Biochemist: A phenylalanine sits in a loop at this site, on a DUF402 domain-containing protein from Rhodobacterales, and a 78-residue minibinder is modelled against it.

The target sequence is MSSMTDQLMAEQLAQHGTMQFAITAPTFRIKRPGARPLIFEGVELAMAMSFTPSLPNWYEVNLYRTSDQRFVVAVRLFFQSEAEQDQIRAWDFETLDQALEKLSQYDAGQDVRVSLDQADLSLPPAELAAMALELRARVDSARRHFASLLGEFFFELDTIKVPVPRGRA

The starting binder is SQEKYQELYDAIMDGNLKKIKIFFEKQGKITLKIKFIYRYLARRIWRLIPDLKQELRDISEEFLGDDDDFYDNDDDDN

Co-folded model of the target and the binder:
């Protein structure tokens, strides 16, 4: 009778319990405009949402850990109007730090729609200047909106105490 | 803007469990957006009023199912 063998068995059973959870983990399918859906098994580690009913649109940010030890980030832009198509961007990464860096570098200004055509270029200079100022204000607002959401997201991530491997060889 | 998002928001933020149930009973189909909104707002409310946690979870289990947060199939034919 060996207590070392019993300890190894207990550690293997704990690791098996972790693998059992991964085997039963749900499958996520995240659509991406202009790309194939991102499909993986895993768990959601964190999320934040900027929904209020006064906003015509809002963001949701999700972070997932896949069963094959990758990390997926999703940035979803939802619209109250059914005439608007929701936008979804998602990426997978080998490390958590890469995933969090992607979120920190995300530019919500890219999501602001611009409808300029040839007729708009013929407008009087004062009207074109007003359109440019309005566009800049919308971009600035989107960026501030998303920055505030990321603050909430990182706060939530810290409070759930996600076990993050800090891989250093 | 759709009036149903305002109705859902007001019911949840008021902690009015009866209005929340009535809202879901009136929905013919509960969209993924509504599920995400409910679960996010319910979590915020029960952090402020912990006594509501189990009742808000019971509503989620009754009307929304617990596994919908893990699957998104709005477009599966690409």
């Amino acid at each position: 009778m060996s207590s070392m063998t019993d300890q190894l068995m207990a550690e293997q059973l704990a690791q098996h319990g972790t693998m059992q959870f991964a085997i039963t983990a749900p499958t996520f399918r995240i659509k991406r405009p202009g790309a194939r859906p991102l499909i993986f098994e895993g768990v959601e580690l964190a999320m934040a949402m900027s929904f209020t009913p006064s906003l015509p649109n809002w963001y949701e940010v999700n972070l997932y850990r896949t069963s094959d030890q990758r990390f997926v980030v999703a940035v979803r832009l939802f619209f109250q109007s059914e005439a608007e198509q929701d936008q979804i961007r998602a990426w997978d990464f080998e490390t958590l730090d890469q995933a969090l860096e992607k979120l920190s570098q995300y530019d919500a200004g890219q999501d602001v729609r611009v409808s300029l055509d040839q007729a708009d270029l013929s407008l009087p200079p004062a009207e074109l200047a007003a359109m440019a100022l309005e566009l800049r204000a919308r971009v600035d607002s989107a960026r501030r909106h998303f920055a505030s959401l990321l603050g909430e997201f990182f706060f939530e991530l810290d409070t759930i105490k996600v076990p993050v491997p800090r891989g250093r060889a | 803007s759709q009036e149903k998002y305002q109705e859902l928001y007001d019911a949840i933020m008021d902690g009015n469990l009866k209005k929340i149930k009535i809202f879901f009973e009136k929905q013919g189909k509960i969209t993924l957006k509504i599920k995400f909104i409910y679960r996010y707002l319910a979590r915020r409310i029960w952090r402020l009023i912990p006594d509501l946690k189990q009742e808000l979870r019971d509503i989620s289990e009754e009307f929304l199912g617990d596994d919908d947060d893990f699957y998104d199939n709005d477009d599966d034919d690409n």

How do they meet?

Structural biologist: That phenylalanine, the target's F51, is surrounded by binder Y5 and Y9 from helix 1 and I37 and L41 from helix 3. Helix 3 also lies across the neighboring target strands. All structures here are predicted, and every verdict on binding is computed from them, not measured.

Biochemist: With the starting design as the current lead, what does Y40L/D74S/D76G do?

Structural biologist: It scores below the lead. Binder Y40, in helix 3, lies against target M47, A48 and M49 and hydrogen-bonds to E152 and the M49 backbone. Leucine keeps only a nonpolar contact with M49. The tail aspartates make little or no contact, so losing the ring and hydroxyl is the likeliest cause, though it is not isolated.

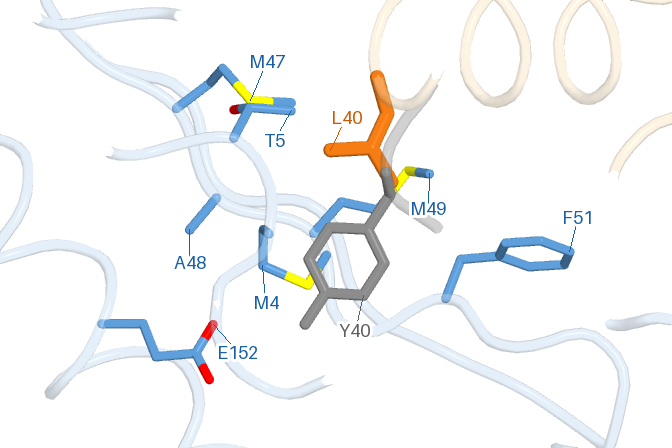
Y40L near target M47, A48, M49 and E152, with the old side chain gray, the new one orange and target residues blue. Only one of the repeated predictions is pictured each time, with dashes for its possible hydrogen bonds; a bond that most other predictions lack is treated as absent in the text.

Biochemist: What about Q6M/F70N/D77Y?

Structural biologist: This mutant scores level with the lead, which stays. In helix 1, methionine rests on target P53 just as glutamine does. In the tail, N70 picks up target F28, while position 77 stays unengaged.

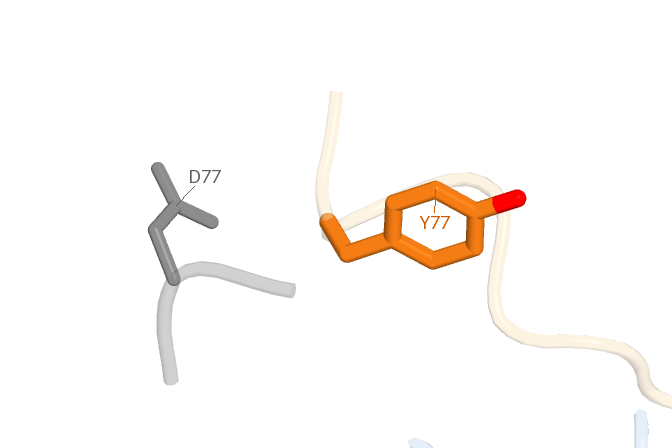
D77Y, with no target residue close enough to draw.

Biochemist: And F36L/I37M/D76Y?

Structural biologist: That combination comes in below the lead. In helix 3, L36 retains target E60 and F78 and adds R76, while M37 retains F51 and W58 and adds M49. Tail residue Y76 only grazes the target. However, binder K33 loses its packing against target D86, and L41 leaves F51. The new contacts may not repay those losses, but no mutation can be blamed individually.

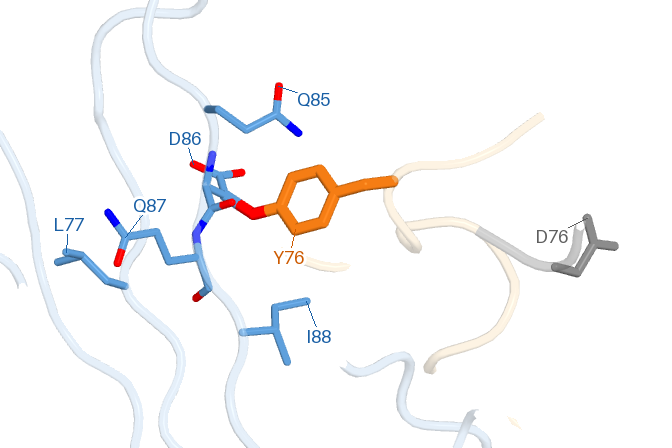
D76Y near target D86, Q87 and I88.

Biochemist: How does R47L fare alone?

Structural biologist: It scores about the same and is not kept. The helix 3 arginine forms a salt bridge with target E156, whereas leucine makes no lasting contact. That particular bridge appears dispensable.

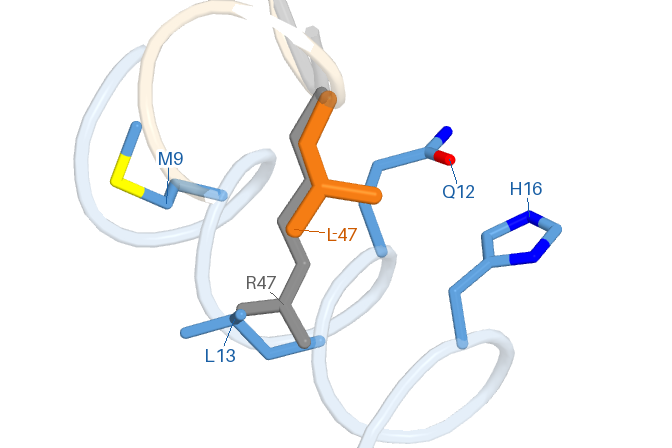
R47L near target M9, Q12, L13 and H16.

Biochemist: What happens with N78Q, at the binder's C-terminus?

Structural biologist: The score is essentially unchanged, and so is the lead. Asparagine has no stable partner, and the longer glutamine merely brushes target K31.

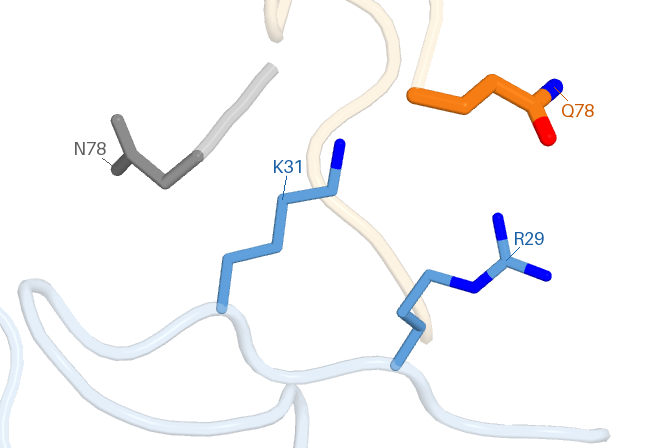
N78Q near target R29 and K31.

Biochemist: What about K4A in helix 1?

Structural biologist: It scores above the lead and replaces it. Lysine makes only glancing contact with target E82, and alanine makes none, so contacts don't explain the gain. Alanine favors helices and might steady this one, and the binder does settle differently, but that explanation is an inference.

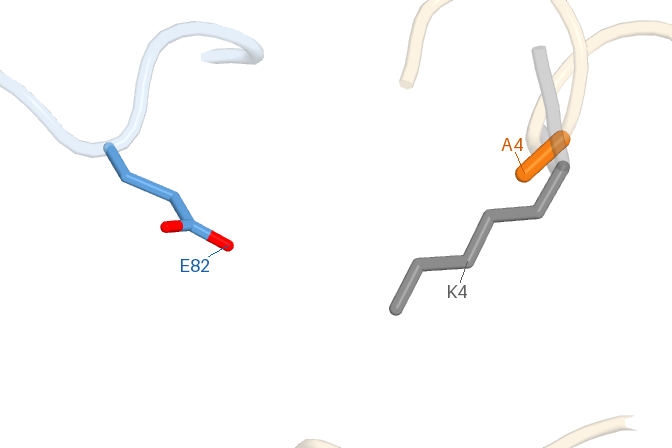
K4A near target E82.

Biochemist: With K4A carried forward, what does Y5A do next door?

Structural biologist: The mutant scores far below the lead. Binder Y5 nestles against target F51, W58 and Q80, while alanine reaches only F51. Binder K33 also loses packing against target D86. A large ring probably fills this aromatic corner in a way a methyl group cannot.

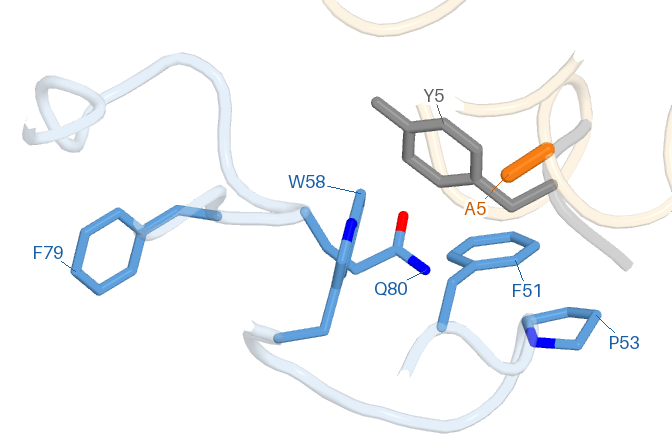
Y5A near target F51, W58 and Q80.

Biochemist: And L32Y/F36R/R47L, all in helix 3?

Structural biologist: Together they score above the lead and are carried forward with K4A. L32 has no regular partner, but tyrosine lies against target F78 and hydrogen-bonds to R76. In the outgoing lead, F36 touches just F78; arginine keeps that contact and adds a salt bridge with target E60, despite approaching the like-charged R76. Binder D69 also pairs with R76, while L47 gives up the E156 bridge.

Since R47L alone makes no difference in the starting design, I suspect positions 32 and 36. Both combine packing with polar groups, suiting a patch that is both aromatic and charged, but this mutant cannot divide the credit.

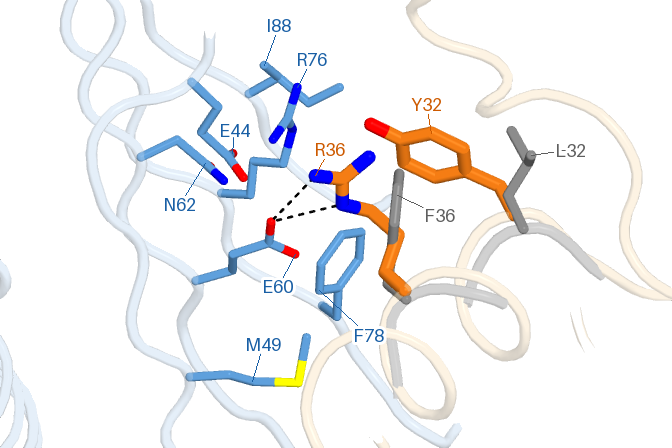
F36R and L32Y near target E60, R76 and F78.

Biochemist: What does I59F do in helix 4?

Structural biologist: It scores below the new lead. Neither side chain engages the target, so the contacts offer no explanation. The bulkier ring might disturb the binder's own packing.

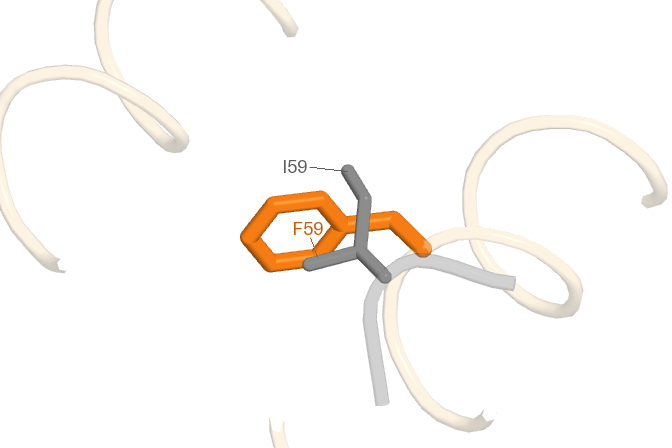
I59F, with no target residue close enough to draw.

Biochemist: Back at position 5, how does Y5H compare?

Structural biologist: It scores on a par with the lead, so tyrosine stays. Histidine loses target W58 but keeps F51 and hydrogen-bonds to Q80. Elsewhere some packing by binder K33 and R36 disappears, while R39 pairs with target E60. Set beside alanine, this suggests that a ring with a polar group suffices, even without touching W58.

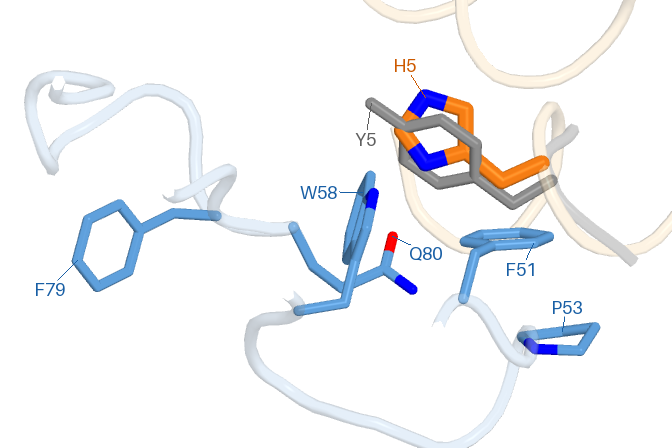
Y5H near target F51, W58 and Q80.

Biochemist: And R36Y?

Structural biologist: Tyrosine there scores below arginine. It contacts target F78 and hydrogen-bonds to R76, but cannot form the salt bridge with E60. Binder R39 takes over that bridge, while Y32 and D69 lose their polar links to R76. This isolates a preference for R36, plausibly because it meets E60 while leaving R76 available to other binder residues.

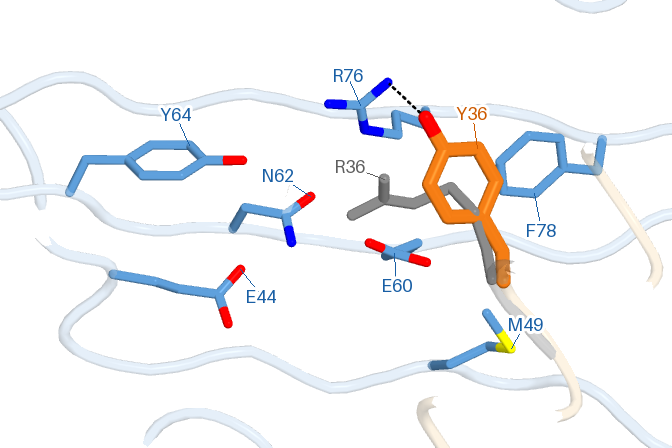
R36Y near target E60, R76 and F78.

Biochemist: What about reversing a helix 3 charge with R43E?

Structural biologist: That puts the score below the lead's. Here binder R43 bridges to target E156, and glutamate loses the contact, with the overall pose preserved. Contacts from binder R36 to target R76 and from F70 to F28 also go. Unlike R47L, this puts a negative charge near an acidic residue, so repulsion may add to the cost.

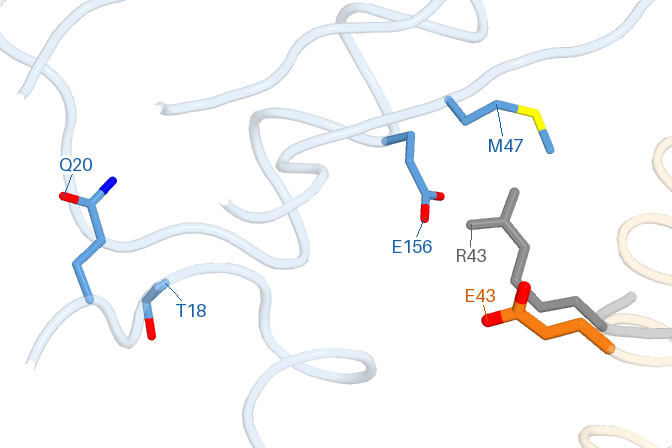
R43E near target M47 and E156.

Biochemist: How does M13E/G15E/K21L do?

Structural biologist: It also scores below the lead. These positions, in helix 1, the following loop and helix 2, have no persistent target contact before or after. Yet the binder repositions: its Y5 leaves target F51 and W58, and its Q2 loses a hydrogen bond to the P53 backbone. Binder N16, K19 and I20 meet that target loop instead. The mutations seem to act indirectly, and their effects cannot be separated.

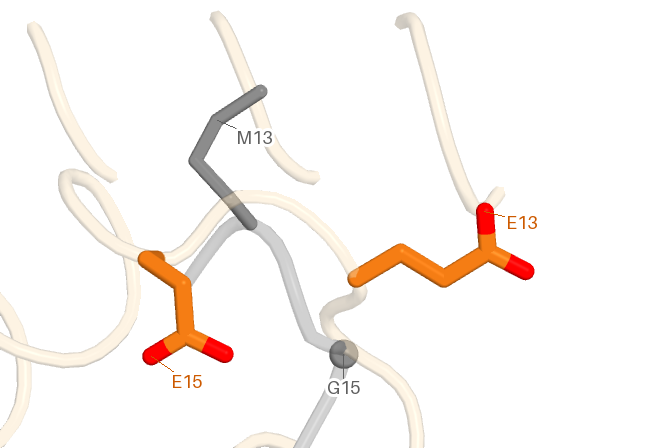
M13E and G15E, with no target residue close enough to draw.

Biochemist: What about Y5H/R36K/R43E?

Structural biologist: The lead scores above this mutant. H5 again holds target F51 and Q80, K36 preserves the E60 bridge and F78 contact, and E43 loses E156. R43E is unfavorable alone and could account for the drop, so this says little about lysine versus arginine.

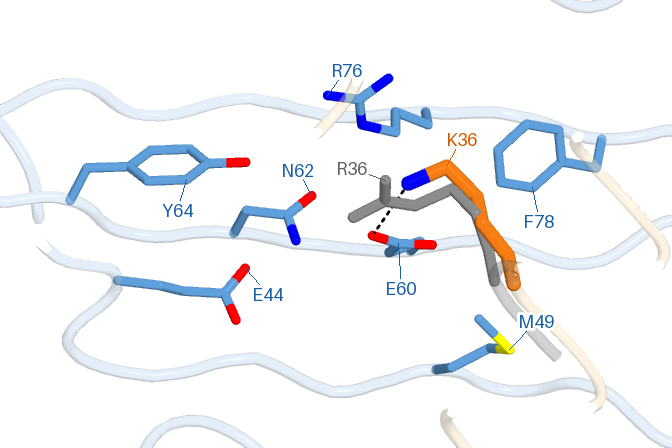
R36K near target E60, R76 and F78.

Biochemist: And R36K/Y40D/R57E?

Structural biologist: Its score falls far below the lead's. K36 still pairs with target E60, and position 57 in helix 4 stays out of contact. D40 retains only target M49, losing M47, A48 and both hydrogen bonds. Binder Y32 and D69 also let go of target R76. I suspect Y40D most, since it puts a short acid by a methionine patch and the acidic E152, but the mutations come together.

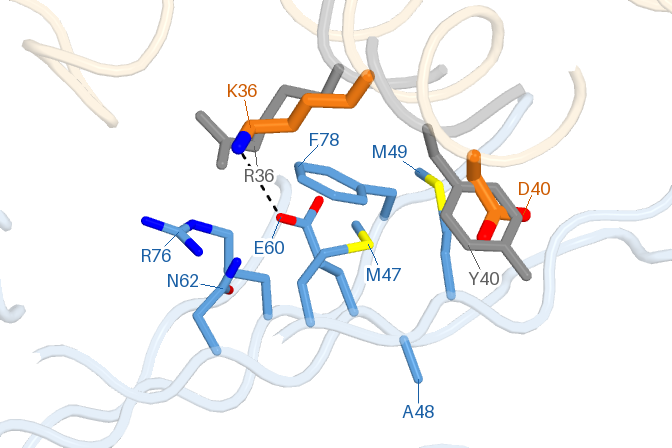
R36K and Y40D near target M47, M49, E60 and F78.

Biochemist: Which design comes out best overall?

Structural biologist: The one carrying K4A/L32Y/F36R/R47L. It scores far above the start, with a confidently predicted interface.

Its sequence is SQEAYQELYDAIMDGNLKKIKIFFEKQGKITYKIKRIYRYLARRIWLLIPDLKQELRDISEEFLGDDDDFYDNDDDDN

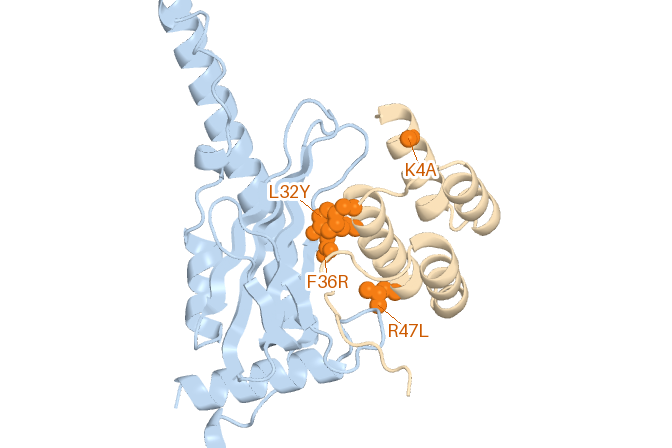
The final complex, with the target pale blue, the binder pale orange and side chains that differ from the start as orange spheres.

Biochemist: So what does this target want from a binder?

Structural biologist: The predictions favor hydrophobic cover around target F51 and W58, with polar partners for the charges nearby. Binder position 5 wants a ring, tyrosine or histidine, with Y9, I37 and L41 completing the cluster. Y40 suits target M47 to M49 and E152, though its replacements appear only in combinations. Y32 and R36 suit target F78, R76 and E60, and R43 complements E156. Binder K33 pairs with target D86, R44 with E152, and tail residues 69 to 71 run along target 26 to 29, although mutations don't isolate their value. Away from the main contacts, alanine is favored over lysine at binder position 4.

For predicted binding, avoid shrinking binder position 5 to alanine, replacing R36 with tyrosine or making position 43 acidic, and be wary of removing the ring at 40. Positions off the interface need care too, since phenylalanine at 59 scores below isoleucine without touching the target.